# Recognition of the tRNA methyltransferase TrmO by a nanobody

The target was the tRNA (N6-threonylcarbamoyladenosine(37)-N6)-methyltransferase TrmO from Betaproteobacteria.

Target sequence: MNTPDLNDAFTLRPIGRVRTPWRQLQDCPRGVRGLGEPAWLEIDPAFEDALLGIEQASHLHVLYWLHQAPRQTLRRPTPHDGVLRGVFATRSPQRPNPIGMAVAQRLRREGARLLVSGLDCLDGTPLIDIKPYLPQADCVPGATLAWQPAPVPVPAPAP

Starting nanobody, numbered sequentially along the chain: QVQLQESGGGLVQAGGSLRLSCAASGSISSNNIRGWYRQAPGKQRELLASILDDGKTIYADSVKDRFTISRDNAKNTVYLQINSLKPEDTAVYYCNSWDLDEPTPDGVYWGQGTQVTVSS

Predicted starting complex, target first:
């Protein structure tokens, strides 16, 4: 029985690239980043057949490669509170495999291009994969993350 | 060559409303997405709403109950109706257009902005 060696590298093939209006980080909007931001997912023609049926999904998981991020960082202070955390306990782009991850709304298909909203990456970002968002499997409404700011108290509902 | 011009900003009391307009001139592509953004002093520009050429709209959660984007393709103009204004809505409001047939940063055009000031 062959168990993969953790020291072995394996190759990911980009399936295309992301096209956005943003050439530099300073051009990217913030505060609502990832919501409403337009992007094309340009699929390499070699993989276009894999888009069969994609119009049946309203939302997609989009995985992309943050190729400029440092890959040796295992711990860093979280920007919100300055507390040192392991990168796996955060969404820092600085990590052994800098995979970006977003849930995007599919707006339109034009051949091997998908127009989506909800990506905030730079133009030309390598696209790793797309998968449909599965509402019953992927939604976890009761999930918590203890270091997130405490929720603002909800006012009592009117009678 | 595409030029975008915002208008309709100004001073308004909290709770008030404004209708912002963004007229496009020049060789604007018919296959585009138009957006409204704002930037408060010392803060990054943020997306508020976008509208595609076919009328589909996308809103930031923070504004979707108060802001409405629309477009008039015959006038090459997009509008942002902003209601129930709060002092924290004070910012310069910008519109843009992204050419979906040339979907690179070179296909993005910005207006020069219009100031909205909301007094308490």
């Amino acid at each position: 029985m062959n168990t993969p060696d953790l020291n072995d590298a394996f190759t990911l093939r980009p399936i295309g690239r992301v096209r956005t209006p943003w050439r530099q980080l300073q051009d990217c909007p913030r505060g609502v980043r990832g919501l409403g931001e337009p992007a094309w997912l340009e699929i390499d023609p070699a993989f276009e057949d894999a888009l069969l049926g994609i119009e049946q999904a309203s939302h997609l998981h989009v995985l992309y490669w943050l190729h400029q991020a440092p890959r040796q960082t295992l711990r860093r202070p979280t920007p919100h509170d300055g507390v040192l955390r392991g990168v796996f306990a955060t969404r820092s782009p600085q990590r052994p495999n800098p995979i970006g991850m977003a849930v995007a709304q599919r707006l339109r298909r034009e051949g091997a291009r998908l127009l989506v909203s909800g990506l905030d990456c730079l133009d030309g970002t390598p696209l790793i994969d797309i998968k449909p968002y599965l509402p019953q499997a992927d939604c976890v409404p009761g999930a918590t993350l203890a270091w997130q700011p405490a929720p603002v108290p909800v006012p009592a509902p009117a009678p | 060559q595409v030029q975008l011009q915002e208008s309709g900003g100004g001073l308004v009391q909290a709770g008030g409303s404004l209708r912002l307009s963004c007229a496009a001139s020049g060789s604007i592509s018919s296959n585009n997405i138009r957006g409204w953004y704002r930037q408060a002093p010392g803060k990054q520009r943020e997306l508020l709403a976008s509208i595609l050429d076919d009328g589909k709209t996308i809103y930031a959660d923070s504004v979707k109950d108060r802001f409405t984007i629309s477009r008039d393709n015959a006038k090459n103009t997009v509008y942002l109706q902003i209601n129930s204004l709060k002092p924290e809505d004070t910012a310069v409001y910008y519109c843009n257009s992204w050419d979906l047939d040339e979907p690179t940063p070179d296909g993005v055009y910005w207006g020069q902005g219009t100031q909205v000031t909301v007094s308490s």

All structures and binding effects described here were predicted by computation, and none was measured.

## 1. Leu52→Ala/Ile58→Leu/Leu100→Pro

With Leu52→Ala/Ile58→Leu/Leu100→Pro, the binder was predicted to hold the target far less firmly than the starting template did. In CDR2, Leu52 had rested against target Leu115, and Ile58 against target Gly36 and Leu107. In CDR3, Leu100 had also touched Leu115 while its backbone hydrogen-bonded to target Trp40. Alanine removes nonpolar surface and proline lacks an amide hydrogen, but the mutant could not be placed reliably, so the cause remained open.

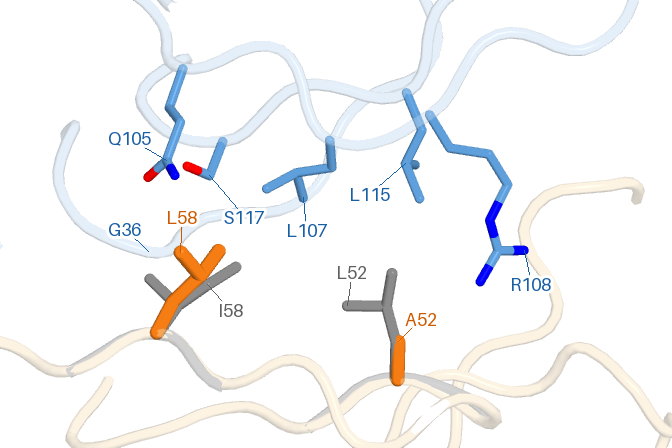
Ile58→Leu and Leu52→Ala laid onto the template's pose, with old side chains gray, new ones orange, and target residues, including Gly36, Leu107 and Leu115, blue. Each close-up shows one of several predicted models, with close polar atoms joined by dashes; the text follows the consensus of the predictions, so the two can differ.

## 2. Leu52→Phe

The calculations estimated that Leu52→Phe diminished binding. Leucine had met target Leu115 in a simple aliphatic contact, whereas the mutant gave no dependable binding geometry. A rigid ring may have been too bulky here.

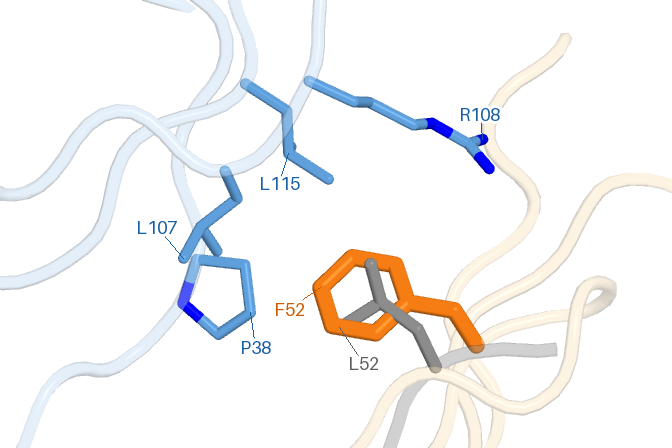
Leu52→Phe beside target Pro38, Leu107, Arg108 and Leu115.

## 3. Trp98→Tyr

Trp98→Tyr appeared to leave predicted affinity lower. The CDR3 indole had spread across target Arg19, Thr20, Pro21, Pro38 and Ala39, while the smaller phenol reached only Pro21. New polar contacts from binder Leu100 and Asp101 to target Arg113 apparently did not repay the lost packing.

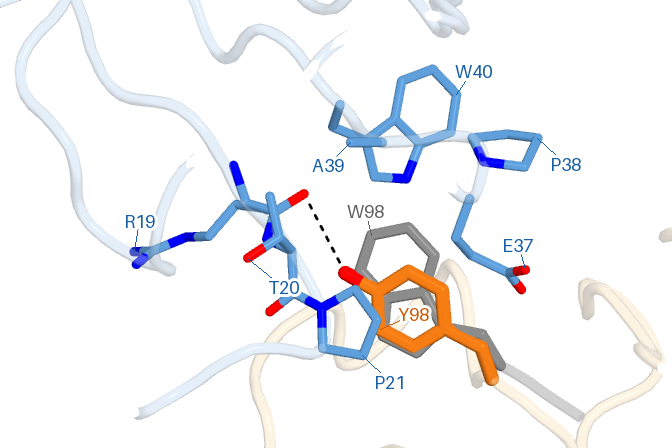
Trp98→Tyr with target Arg19, Thr20, Pro21, Pro38 and Ala39.

## 4. Ile33→Val/Asp54→Lys/Pro105→Ala

The mutant Ile33→Val/Asp54→Lys/Pro105→Ala was classified computationally as affinity-reducing. In CDR2, Asp54 had formed a salt bridge with target Arg108, and lysine put a like charge there instead. Binder Val33 still touched target Pro38, while Ala105 in CDR3 lost target Trp22 but formed a backbone hydrogen bond to target Asp123. Repulsion was a plausible cause, although the charge reversal was not tested alone.

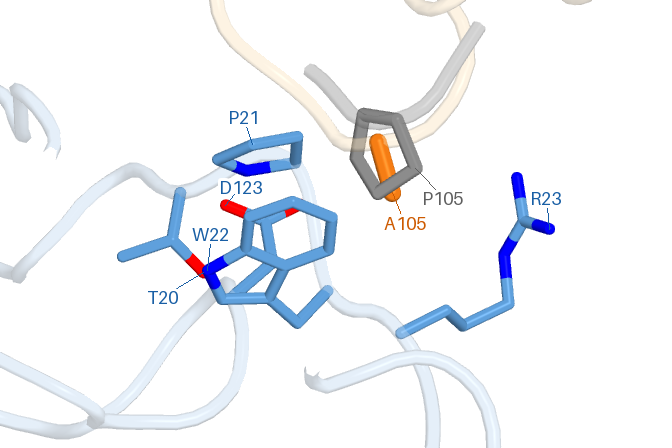
Pro105→Ala near target Pro21, Trp22, Arg23 and Asp123.

## 5. Trp98→Arg

With Trp98→Arg, the modelled binder held the target about as firmly as before, and the template was retained. Arginine kept only target Pro21 among the indole's packing partners, but added a salt bridge to target Glu37 and a hydrogen bond to the backbone of target Pro38. Elsewhere, too, packing gave way to polar contacts. These bonds probably supplied compensation that tyrosine could not.

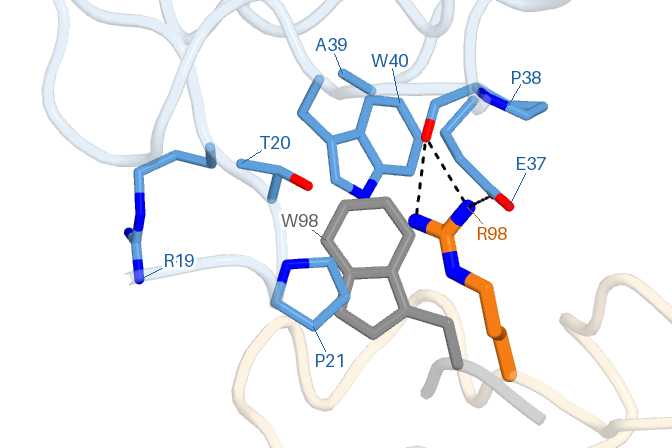
Trp98→Arg with target Pro21, Glu37 and Pro38.

## 6. Ile58→Lys/Trp98→Met/Thr104→Pro

The model estimated that Ile58→Lys/Trp98→Met/Thr104→Pro greatly diminished binding. The mutations put a charge where isoleucine had met target Gly36 and Leu107, removed the broad indole, and constrained CDR3 at a residue that had only grazed the target. No trustworthy complex emerged, and their effects could not be separated.

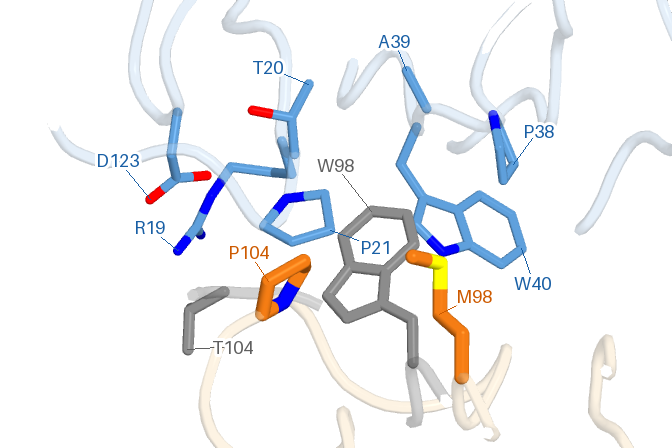
Trp98→Met and Thr104→Pro near target Arg19, Thr20, Pro21, Pro38 and Asp123.

## 7. Lys56→Tyr

Lys56→Tyr seemed to leave computed affinity higher, and this mutant became the template. The CDR2 lysine had simply leaned on target Leu107. Tyrosine preserved that contact and hydrogen-bonded to target Gln105, suggesting that a ring with a polar tip suited this partly polar strand surface. Framework residues Gln44 and Leu47 also gained hydrogen bonds to the target backbone at Cys28 and Arg30, although some packing was lost elsewhere.

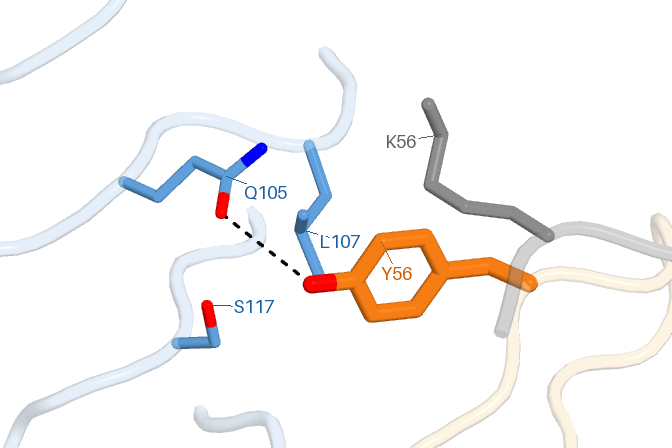
Lys56→Tyr beside target Gln105, Leu107 and Ser117.

## 8. Pro103→Phe

Pro103→Phe was classed as strongly affinity-reducing in the predictions. The CDR3 proline had touched target Arg19 and Trp40, and phenylalanine additionally reached target Thr20, Pro21, Pro38 and Ala39. However, binder Gln44, Glu46 and Leu47 lost contacts with target Cys28 and Arg30. The ring may have wedged into the area used by binder Trp98 and shifted the framework, buying local contact at the expense of the overall fit.

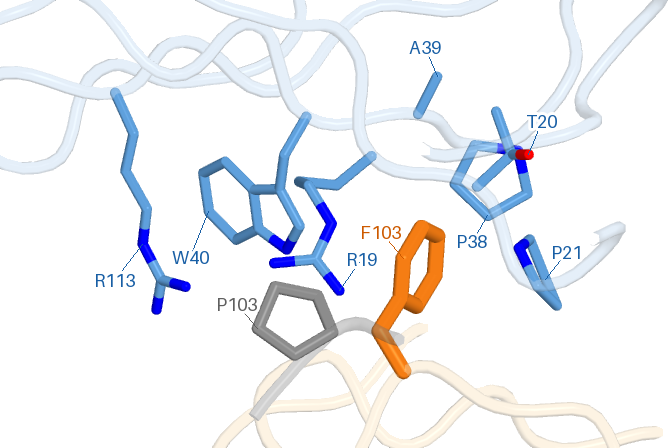
Pro103→Phe with target Arg19, Pro21, Pro38 and Trp40.

## 9. Ile33→Leu

With Ile33→Leu, the binder was expected to hold the target more firmly, and the mutation joined Tyr56 in the template. Both isomers lay against target Pro38, so this CDR1 contact did not itself explain the gain. Moving the branch point may have let neighbors settle differently: binder Tyr56 gave up its bond to target Gln105 and came to rest on target Pro38 and Ser117.

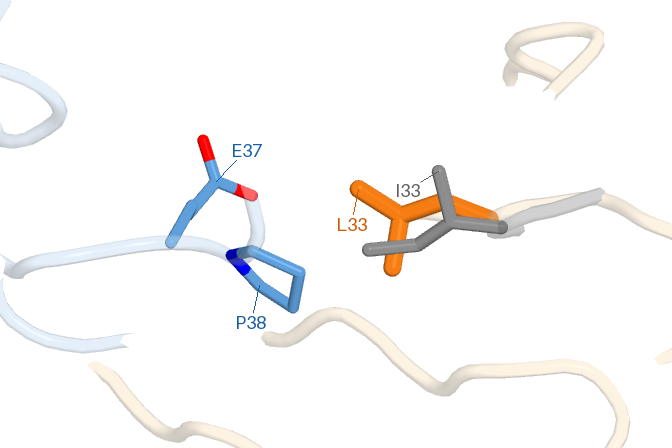
Ile33→Leu beside target Glu37 and Pro38.

## 10. Asn31→Trp

By the model's estimate, Asn31→Trp diminished binding. The small CDR1 amide had hydrogen-bonded to target Arg108 and Glu110. Tryptophan replaced those bonds with packing against target Trp40 and Glu110, apparently a poor exchange on this charged part of the surface.

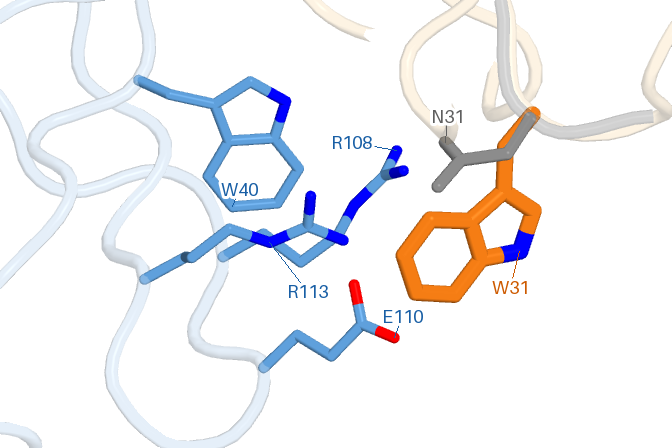
Asn31→Trp among target Trp40, Arg108, Glu110 and Arg113.

## 11. Tyr56→Phe/Pro103→Val/Pro105→Gly

It appeared that Tyr56→Phe/Pro103→Val/Pro105→Gly left predicted affinity lower. Lacking a hydroxyl, binder Phe56 lost the hydrogen bond to target Ser117 and touched only target Leu107. In CDR3, Val103 no longer reached target Trp40, and Gly105 merely brushed target Pro21 and Arg23. Replacing both prolines may also have loosened the loop, but no single mutation could be blamed.

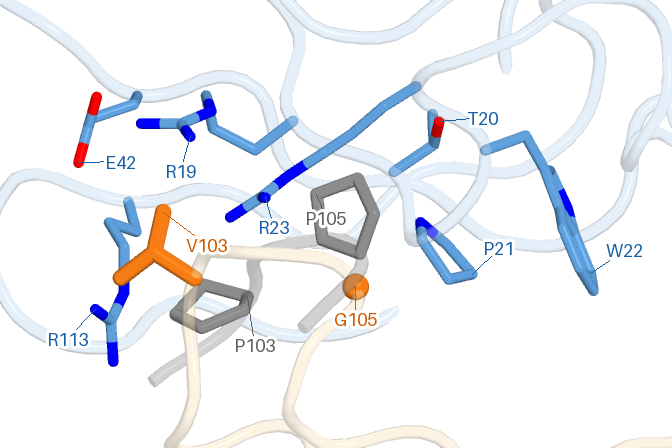
Pro103→Val and Pro105→Gly near target Arg19, Pro21 and Arg23.

## 12. Asn31→Thr/Ile58→Val/Leu100→Met

The mutant Asn31→Thr/Ile58→Val/Leu100→Met was predicted to be affinity-enhancing and became the template. Binder Thr31 kept a hydrogen bond to target Arg108, though not to Glu110, and binder Val58 preserved packing against target Leu35 and Glu37. The flexible Met100 in CDR3 extended to target Pro38 while retaining its contacts with target Trp40. A close approach of like charges, binder Asp101 and target Glu110, also disappeared. Added packing and reduced repulsion may both have helped, but the credit belonged to the set.

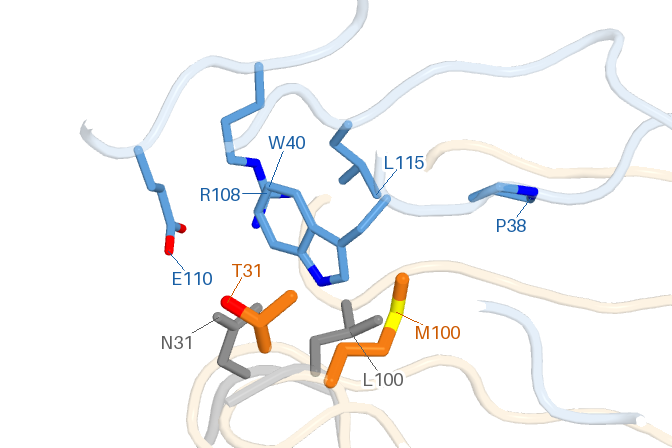
Leu100→Met and Asn31→Thr with target Pro38, Trp40, Arg108 and Glu110.

## 13. Thr31→Tyr/Tyr56→Val/Val108→Ile

With Thr31→Tyr/Tyr56→Val/Val108→Ile, the modelled binder held the target far less firmly. Binder Tyr31 hydrogen-bonded to target Arg108 and Glu110, and binder Ile108 added contact with target Trp22. The short Val56, however, found no stable partner where tyrosine had engaged target Pro38, Leu107 and Ser117. That loss was a likely contributor, although bulk at binder position 31 may also have hurt.

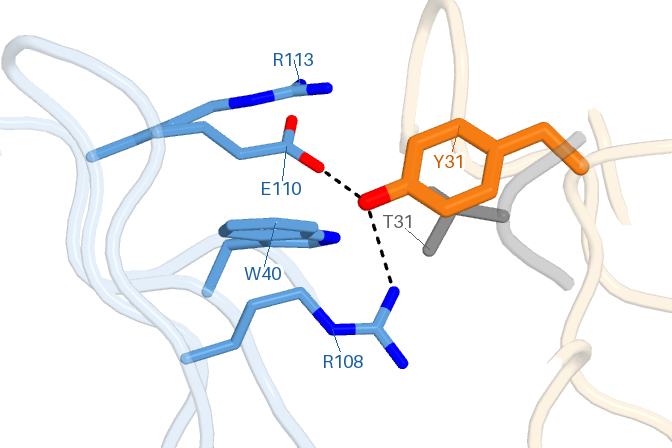
Thr31→Tyr among target Trp40, Arg108, Glu110 and Arg113.

## 14. Leu33→Asp/Ser50→Asn/Leu52→Pro

The calculations estimated that Leu33→Asp/Ser50→Asn/Leu52→Pro sharply diminished binding. Binder Leu33 had covered target Glu37 and Pro38, binder Ser50 had hydrogen-bonded to that glutamate, and binder Leu52 had spanned target Pro38 and Leu115. Aspartate might have repelled the glutamate and proline might have distorted CDR2, but the mutant's placement was too uncertain to confirm either idea.

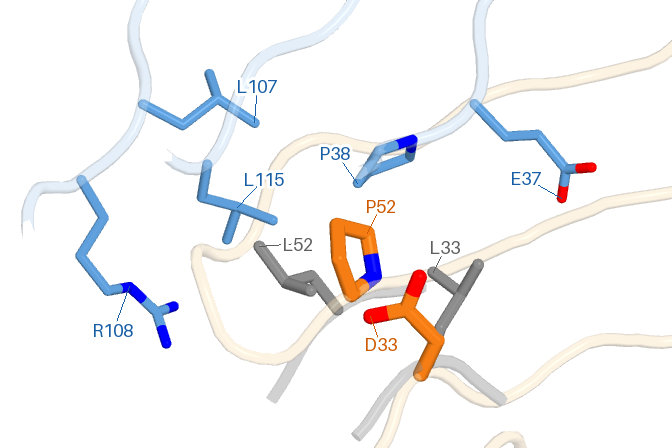
Leu52→Pro and Leu33→Asp laid onto the template's pose, near target Glu37, Pro38 and Leu115.

## 15. Asp101→Gln

Asp101→Gln seemed to leave computed affinity about where it was, and the mutation was not carried forward. This CDR3 residue hydrogen-bonded to target Arg113 through its backbone both before and after, which probably explained why the side chain mattered little.

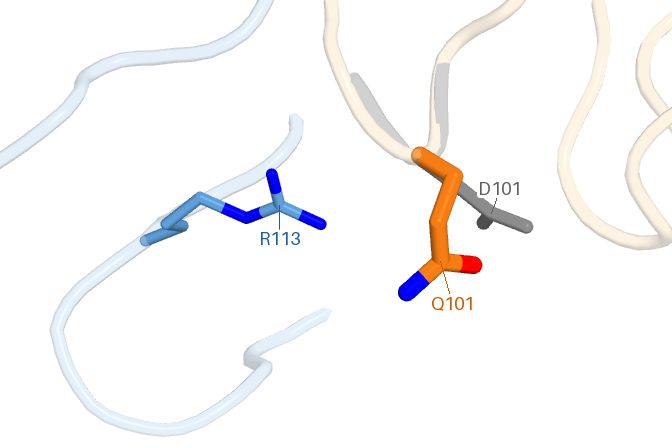
Asp101→Gln beside target Arg113.

## The resulting design and the target's preferences

The best design was mutant 12, which carried Asn31→Thr/Ile33→Leu/Lys56→Tyr/Ile58→Val/Leu100→Met. It was predicted to bind far better than the starting nanobody, through a confidently modelled interface.

Final sequence: QVQLQESGGGLVQAGGSLRLSCAASGSISSTNLRGWYRQAPGKQRELLASILDDGYTVYADSVKDRFTISRDNAKNTVYLQINSLKPEDTAVYYCNSWDMDEPTPDGVYWGQGTQVTVSS

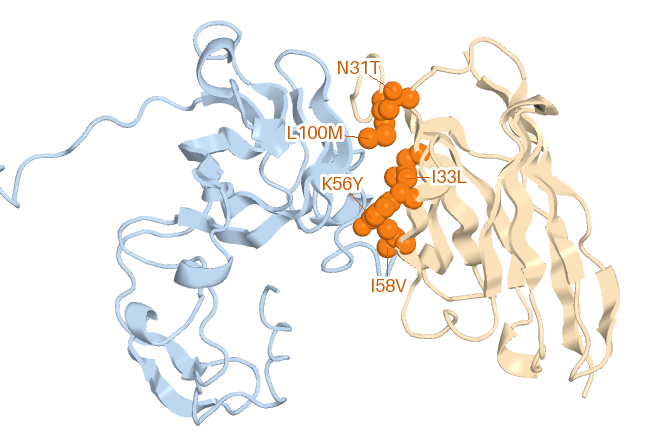
The whole final complex, with the target pale blue, the binder pale orange, and side chains that differ from the start as orange spheres.

The predictions favored aliphatic side chains around target Glu37, Pro38 and Leu115, supplied by binder Leu33, Leu52, Val58 and Met100. Beside them, binder position 56 was best served by tyrosine, which combined packing with a hydrogen bond. Only Leu33 and Tyr56 were predicted gains as single mutations. Target Arg108 was matched by the binder's acidic Asp53 and Asp54 and a small polar residue at position 31.

In CDR3, the favored designs kept a broad tryptophan at 98, where arginine was a comparable alternative, prolines at 103 and 105, and Asp106 paired with target Arg23. Framework residues 44 to 47 secured the target loop around Arg30, largely through hydrogen bonds to its backbone.

The predictions disfavored large aromatics at binder positions 31, 52 and 103, and tyrosine at 98. Less directly, the combined mutants argued against placing like charges beside target Arg108 or Glu37, shrinking binder residue 56, or introducing new prolines into the binding loops.